Scientist: The target is a bacterial DUF7660 domain-containing protein.

Target sequence: MGDRLFEVLEAVQDEASFVGFAELLAADRRSADSLAITLDGFQGEWANQSIADFLEAASAWATSSSFGELPGPKPSNPWQAFALFLWAGRIYE

Starting minibinder sequence: QIEIDRRIAELERGAKKLSPDNQAKLESAIAIVKVFAKEAAKAGNKPEDVESVFEDIDALGRKLKRLERRDERRAKAAGKKAGQ

Structure prediction before any mutation:
């Protein structure tokens, strides 16, 4: 899967690259608005559509994964950890 | 068609165990698939139409599991606050 957003996430290492990722994530959310929500509850790649669902999913990921220390994408720096939190809001079921 | 009805009834039973908001979400999606199933029957139950209905039913099963997980997480969070 050649997900451009995930490639940008992997490059997050400082404030500027984090903000850049957040801006791309917001644009991706806006683009998804034109897509139908599937019967399994996805809108494009977005498992969570409302602000509440997004934040609940990110928080659930953070607690269940010990903020990415368990199996899965591991942050290499604190800015990437924050980016992974936002990423979880998009994809964590 | 009998198998479709059975699978939908199972989904409806699962929906009744969800929180009220999540029950409403799944019931709305089930209603859509019921319409697709009726349209497939009117068109003579072509193999591709029937297969599409079963794929939709499978997607509803995945949605049910996601909503169950959301209910579990919300109940867990409420239990943590109640321990205050």
């Amino acid at each position: 899967m050649g997900d451009r957003l995930f490639e940008v996430l992997e490059a997050v290492q400082d404030e500027a690259s984090f903000v850049g990722f957040a801006e791309l994530l917001a644009a991706d959310r806006r683009s998804a608005d034109s897509l139908a929500i599937t019967l399994d509850g996805f809108q494009g790649e977005w498992a969570n559509q409302s602000i509440a669902d997004f934040l609940e999913a990110a928080s659930a990921w953070a607690t269940s994964s010990s903020f990415g220390e368990l199996p899965g994408p591991k942050p290499s720096n604190p800015w990437q950890a924050f980016a992974l939190f936002l990423w979880a809001g998009r994809i964590y079921e | 068609q009998i198998e479709i009805d059975r699978r939908i009834a199972e989904l409806e039973r699962g929906a009744k165990k969800l929180s009220p908001d999540n029950q409403a979400k799944l019931e709305s999606a089930i209603a859509i698939v019921k319409v697709f199933a009726k349209e497939a029957a009117k068109a003579g139950n072509k193999p591709e139409d029937v297969e599409s209905v079963f794929e939709d039913i499978d997607a509803l099963g995945r949605k049910l599991k996601r909503l169950e997980r959301r209910d579990e997480r919300r109940a867990k969070a409420a239990g943590k606050k109640a321990g205050q």

All structures here are computed, and every effect on binding is a prediction that no experiment has tested.

Here is a claim: the binder's R66M mutant and the starting design bind the target about equally. True or false?

Colleague: True, they are predicted to bind about equally. Binder R66, in helix 3, hydrogen-bonds to the backbone of target D40, G41 and A47, rests against F42 and A47, and forms a salt bridge with E93. Methionine gives up those polar links and lies against F42 and E93, so nonpolar contact may compensate. The starting design remains the running best.

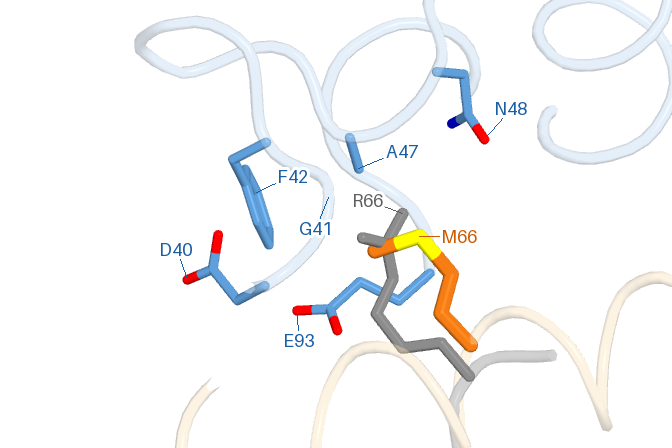
Binder R66M near target D40, G41, F42, A47 and E93, with the old side chain gray, the new one orange and target residues blue. Throughout, dashed lines are the polar contacts of just the one model drawn; a bond that most other predictions lack is treated as absent in the text.

Scientist: True or false: R70K would boost the binder's affinity.

Colleague: False; predicted affinity stays level. Binder R70, a turn further along helix 3, hydrogen-bonds to target N48 and the A47 backbone and pairs with D53. Lysine keeps only the D53 salt bridge, which suggests the hydrogen bonds are dispensable here. The substitution is not kept.

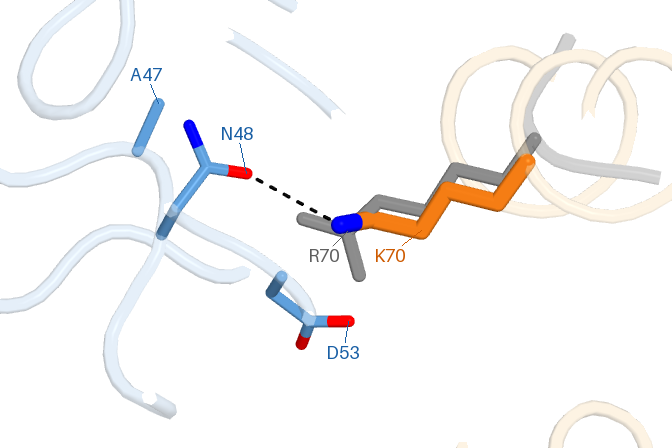
Binder R70K beside target A47, N48 and D53.

Scientist: Does R66K strengthen the binder's hold on the target?

Colleague: No, modeled binding stays roughly where it was, and the running best stands. Lysine still reaches the backbone of target G41 and A47 but loses the links to D40 and E93. As with methionine, arginine's full network appears unnecessary.

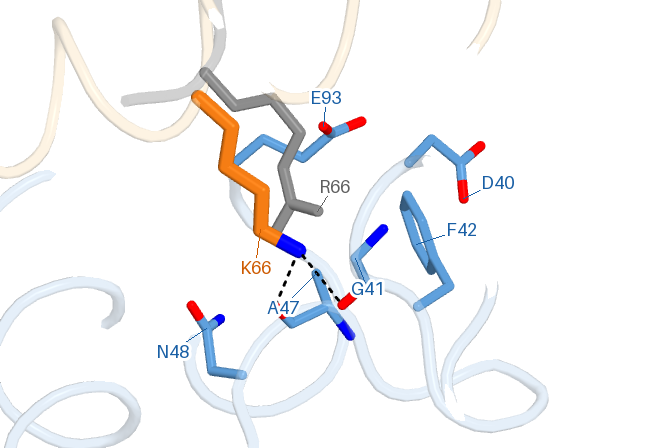
Binder R66K with target D40, G41, F42, A47 and E93.

Scientist: Up, down, or flat: binding after E39Q?

Colleague: Down, by the prediction. Binder E39, in helix 2, has no lasting contact with the target, yet the glutamine mutant cannot be placed on it reliably. The contacts do not explain this loss.

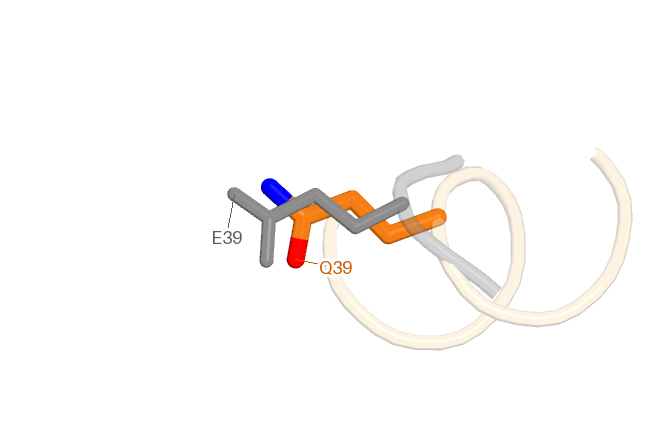
A close view of binder substitution E39Q.

Scientist: Is binding gained or reduced with R73W?

Colleague: Predicted binding is reduced. Binder R73, in helix 3, lies against target A60 and hydrogen-bonds to the E93 backbone. With tryptophan, no dependable binding arrangement emerges. A bulky, rigid ring may be unable to mimic arginine's flexible stem and polar tip.

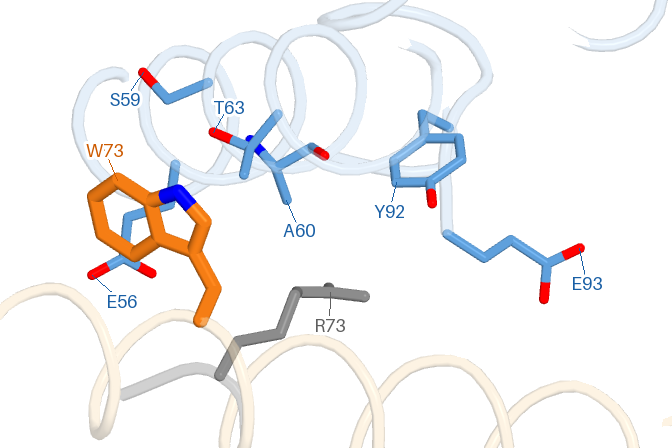
Binder R73W near target E56, A60, Y92 and E93.

Scientist: My claim is that a mutant with K63I and R74Y binds about as well as the running best. True or false?

Colleague: False; it is predicted to bind far worse. In helix 3, binder K63 touches target D40, while binder R74 forms salt bridges with target D53 and E56. The mutant's placement is uncertain. Removing positive charges that face acidic residues is a plausible cause, but neither substitution can be blamed separately.

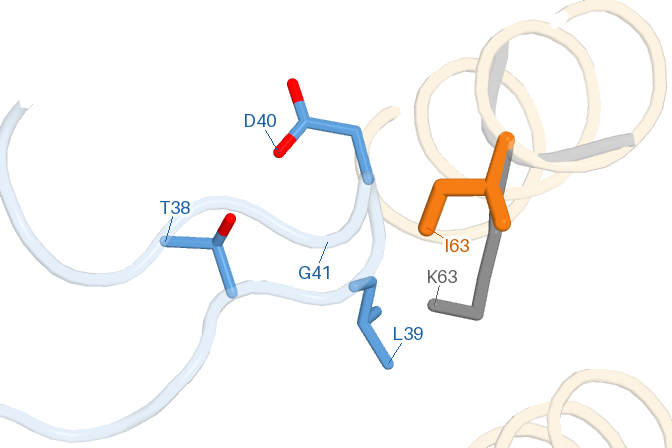
Binder K63I with target T38, L39, D40 and G41.

Scientist: True or false: L60V together with R66M would raise affinity.

Colleague: True, computed affinity goes up, and this becomes the running best. Binder V60, in helix 3, touches target L39 as leucine did, and binder M66 again trades polar links for contact with target F42 and E93. Binder I32 takes over from V33 against target L39, while binder R62 and K63 settle against target D40 and G41, respectively. Since R66M alone is neutral, the smaller valine may let the target loop seat better, at least alongside methionine.

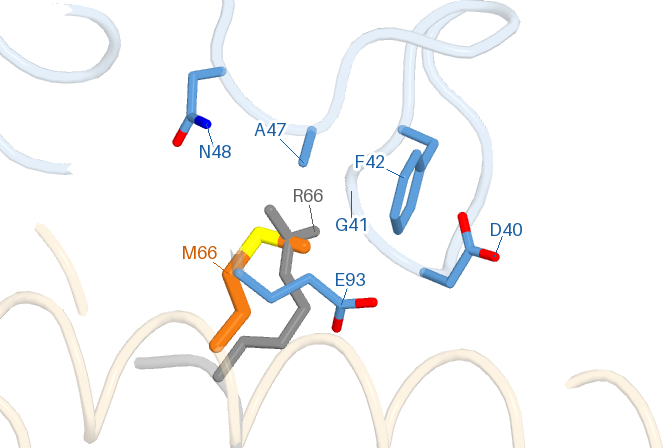
Binder R66M among target D40, G41, F42, A47 and E93.

Scientist: With V60 and M66 carried forward, does adding V33R and R70K strengthen the hold?

Colleague: No, binding is expected to get far weaker, and no convincing complex forms. Binder V33, in helix 2, only grazes target L39, while binder R70 engages target A47 and D53. R70K is tolerated in the starting design, so suspicion falls on putting a long, charged arginine near a hydrophobic leucine, though V33R is not tested alone.

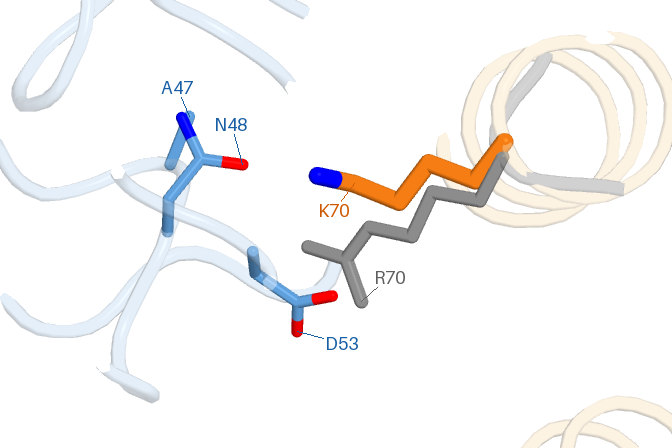
Binder R70K with target A47, N48 and D53.

Scientist: Up, down, or flat after R73V and R74K?

Colleague: Far down in the model, with no reliable placement. Binder R73 lies along target A60 and Y92 and bonds to the E93 backbone, and binder R74 pairs with target E56. Lysine preserves the charge, but valine has neither arginine's reach nor its hydrogen-bonding groups. That could matter, although the effects cannot be separated.

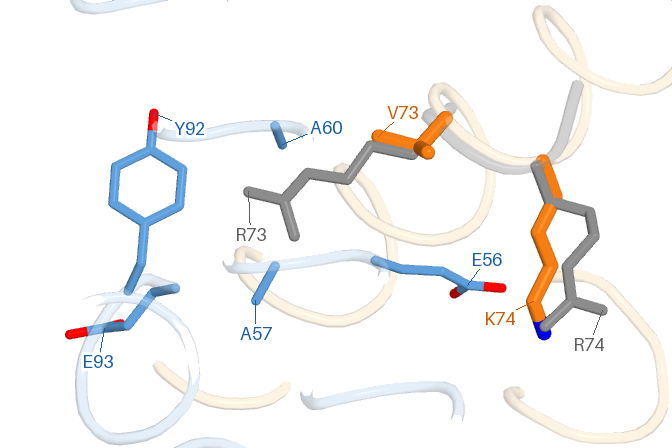
Binder R73V and R74K near target E56, A57, A60, Y92 and E93.

Scientist: Is binding gained or reduced with R70M plus R74L?

Colleague: It is predicted to be greatly reduced, and the mutant's position is unresolved. These binder arginines form salt bridges with target D53 and E56, which methionine and leucine cannot do. This acidic target helix probably needs some positive charge opposite it.

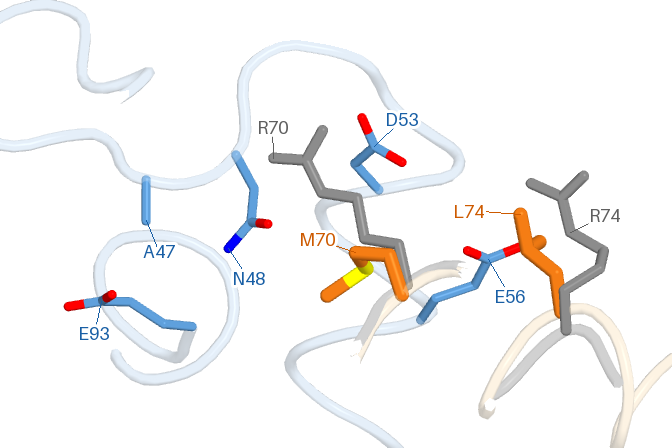
Binder R70M and R74L with target A47, N48, D53 and E56.

Scientist: Suppose I claim that the K63Y mutant and the running best bind about equally. True or false?

Colleague: False; the mutant is predicted to bind better and becomes the running best. Binder Y63 touches target L39, D40 and G41, just as lysine does. Its broad ring may fit this loop more snugly, but the unchanged partners leave the reason open.

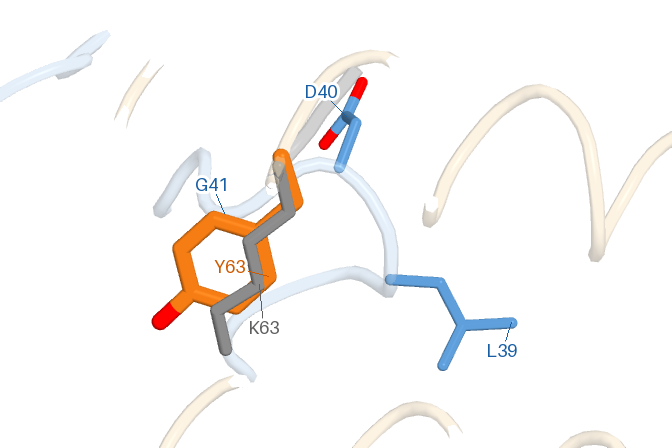
Binder K63Y beside target L39, D40 and G41.

Scientist: True or false: adding Q1P and R70K on top of Y63 would boost affinity.

Colleague: True, modeled affinity rises, and both are carried forward. Binder position 1, in a loop, has no stable target contact before or after. Binder K70 keeps the hydrogen bond to the target A47 backbone, gains one to N48 and lets go of D53, while binder M66 now also touches target G41. R70K alone is neutral in the starting design, so the gain could come from proline, from lysine in its new setting, or from both.

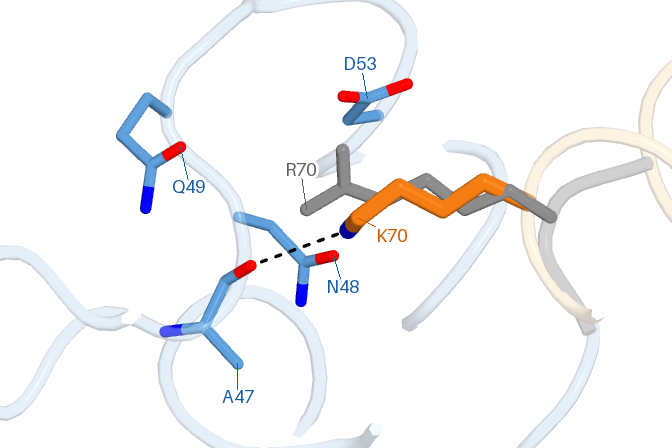
Binder R70K near target A47, N48, Q49 and D53.

Scientist: Does R62L tighten the binder's grip?

Colleague: No, predicted binding gets much weaker. Binder R62, in helix 3, forms a salt bridge with target D40. Leucine cannot pair with a carboxylate, and the mutant finds no trustworthy fit, suggesting that this bridge helps anchor the target loop.

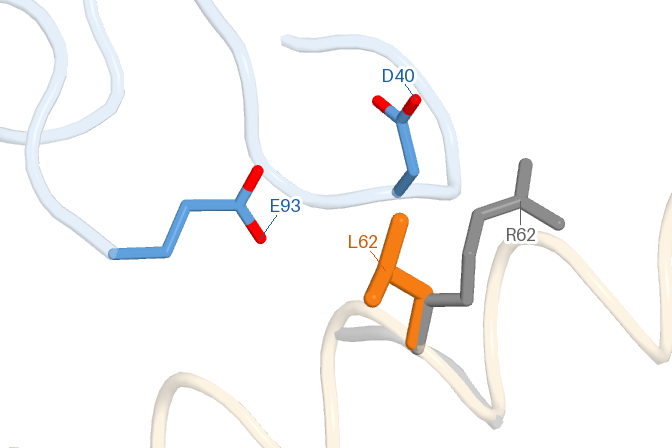
Binder R62L with target D40 and E93.

Scientist: Is binding up, down, or flat after K25D and E55R?

Colleague: Down, as computed. Binder positions 25, in helix 2, and 55, in helix 3, make no persistent target contact in either form. Binder K70 even regains its salt bridge with target D53, so the contacts do not account for the decline. The charge reversals might disturb the binder's own helices.

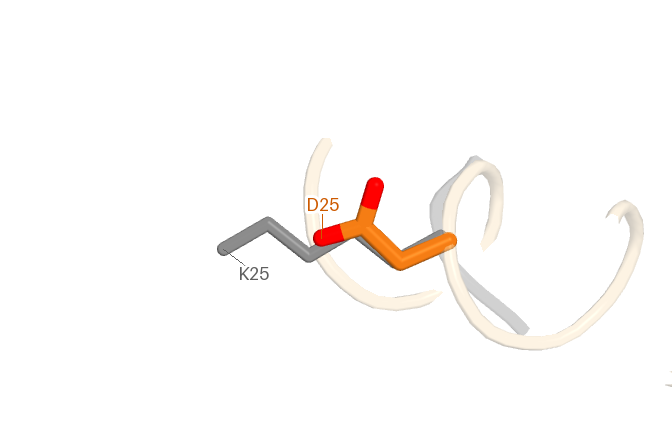
A close view of binder substitution K25D.

Scientist: Is binding gained or reduced with A29W and R73Q?

Colleague: Sharply reduced, according to the prediction, with no well-defined complex. Binder A29, in helix 2, just brushes target L39, and binder R73 spans target A57, A60 and Y92 while bonding to the E93 backbone. Tryptophan may crowd the loop, and the shorter, neutral glutamine may fall short of arginine's partners. Either could be responsible.

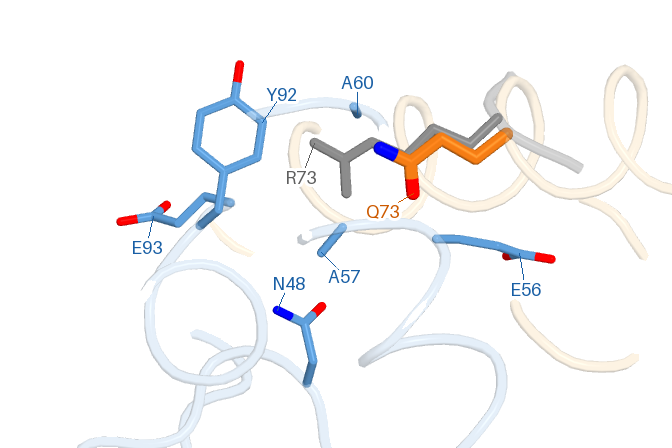
Binder R73Q near target A57, A60, Y92 and E93.

Scientist: Take the claim that the R62Y mutant binds about as well as the running best. True or false?

Colleague: False; it is expected to bind far worse. The salt bridge to target D40 disappears and the binder shifts, putting its tyrosine against target L70 and L84. Binder M66 also loses touch with target G41. With leucine and tyrosine both faring badly, the charge pair seems important for holding the binder in place.

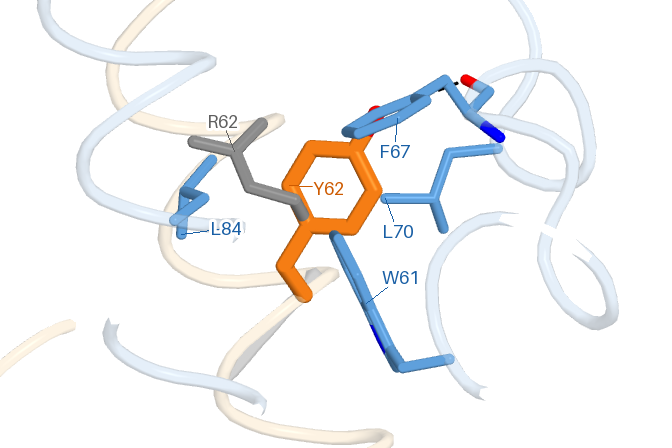
Binder R62Y with target W61, F67, L70 and L84.

Scientist: True or false: Y63N would increase affinity.

Colleague: False; predicted affinity stays level, so tyrosine is retained. Binder N63 still touches target L39, D40 and G41 and adds a hydrogen bond to the L39 backbone, while binder K70 loses its bond to target N48. An aromatic ring thus seems optional, perhaps because a backbone hydrogen bond can make up for a smaller surface.

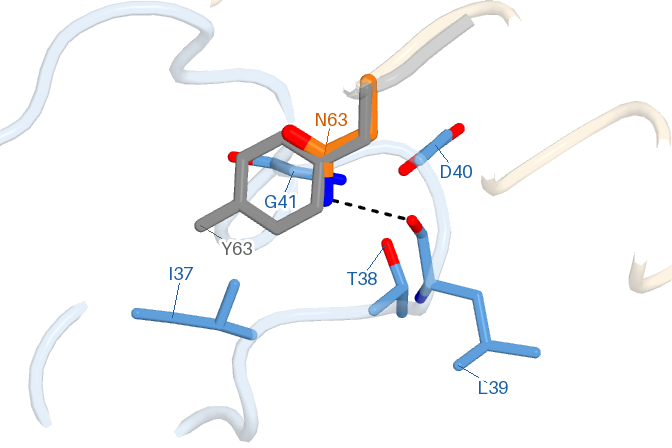
Binder Y63N beside target I37, T38, L39, D40 and G41.

Scientist: Which design is best overall?

Colleague: The one carrying Q1P, L60V, K63Y, R66M and R70K. It is predicted to bind far better than the start, with a confidently modeled interface.

Its sequence is: PIEIDRRIAELERGAKKLSPDNQAKLESAIAIVKVFAKEAAKAGNKPEDVESVFEDIDAVGRYLKMLERKDERRAKAAGKKAGQ

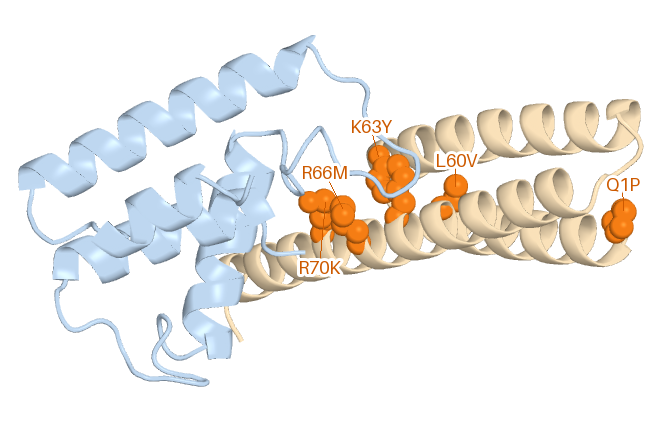
The final complex, with the target pale blue, the binder pale orange and side chains that differ from the start as orange spheres.

Scientist: What does this target want from a binder?

Colleague: The predictions favor a helix 3 that combines close packing with well-placed positive charges. Target L39 is surrounded by binder I32, from helix 2, and D56, A59, V60 and Y63, with compact valine preferred to leucine at 60 when M66 is present. At binder position 63, tyrosine and asparagine serve about equally. Position 66 accepts methionine, arginine or lysine, all long and flexible, and position 70 suits lysine or arginine, facing target A47, N48 and D53.

They also favor keeping binder R62 opposite target D40, and binder R73 against target A57, A60, Y92 and E93. Binder R69 pairs with target E93 too, though no mutant tests it.

The changes to avoid are uncharged replacements at binder 62 or 73 and, more tentatively because they come in pairs, bulky residues at 29 or 33 and replacements of R74. Even charge changes at binder positions with no lasting target contact can lower predicted binding.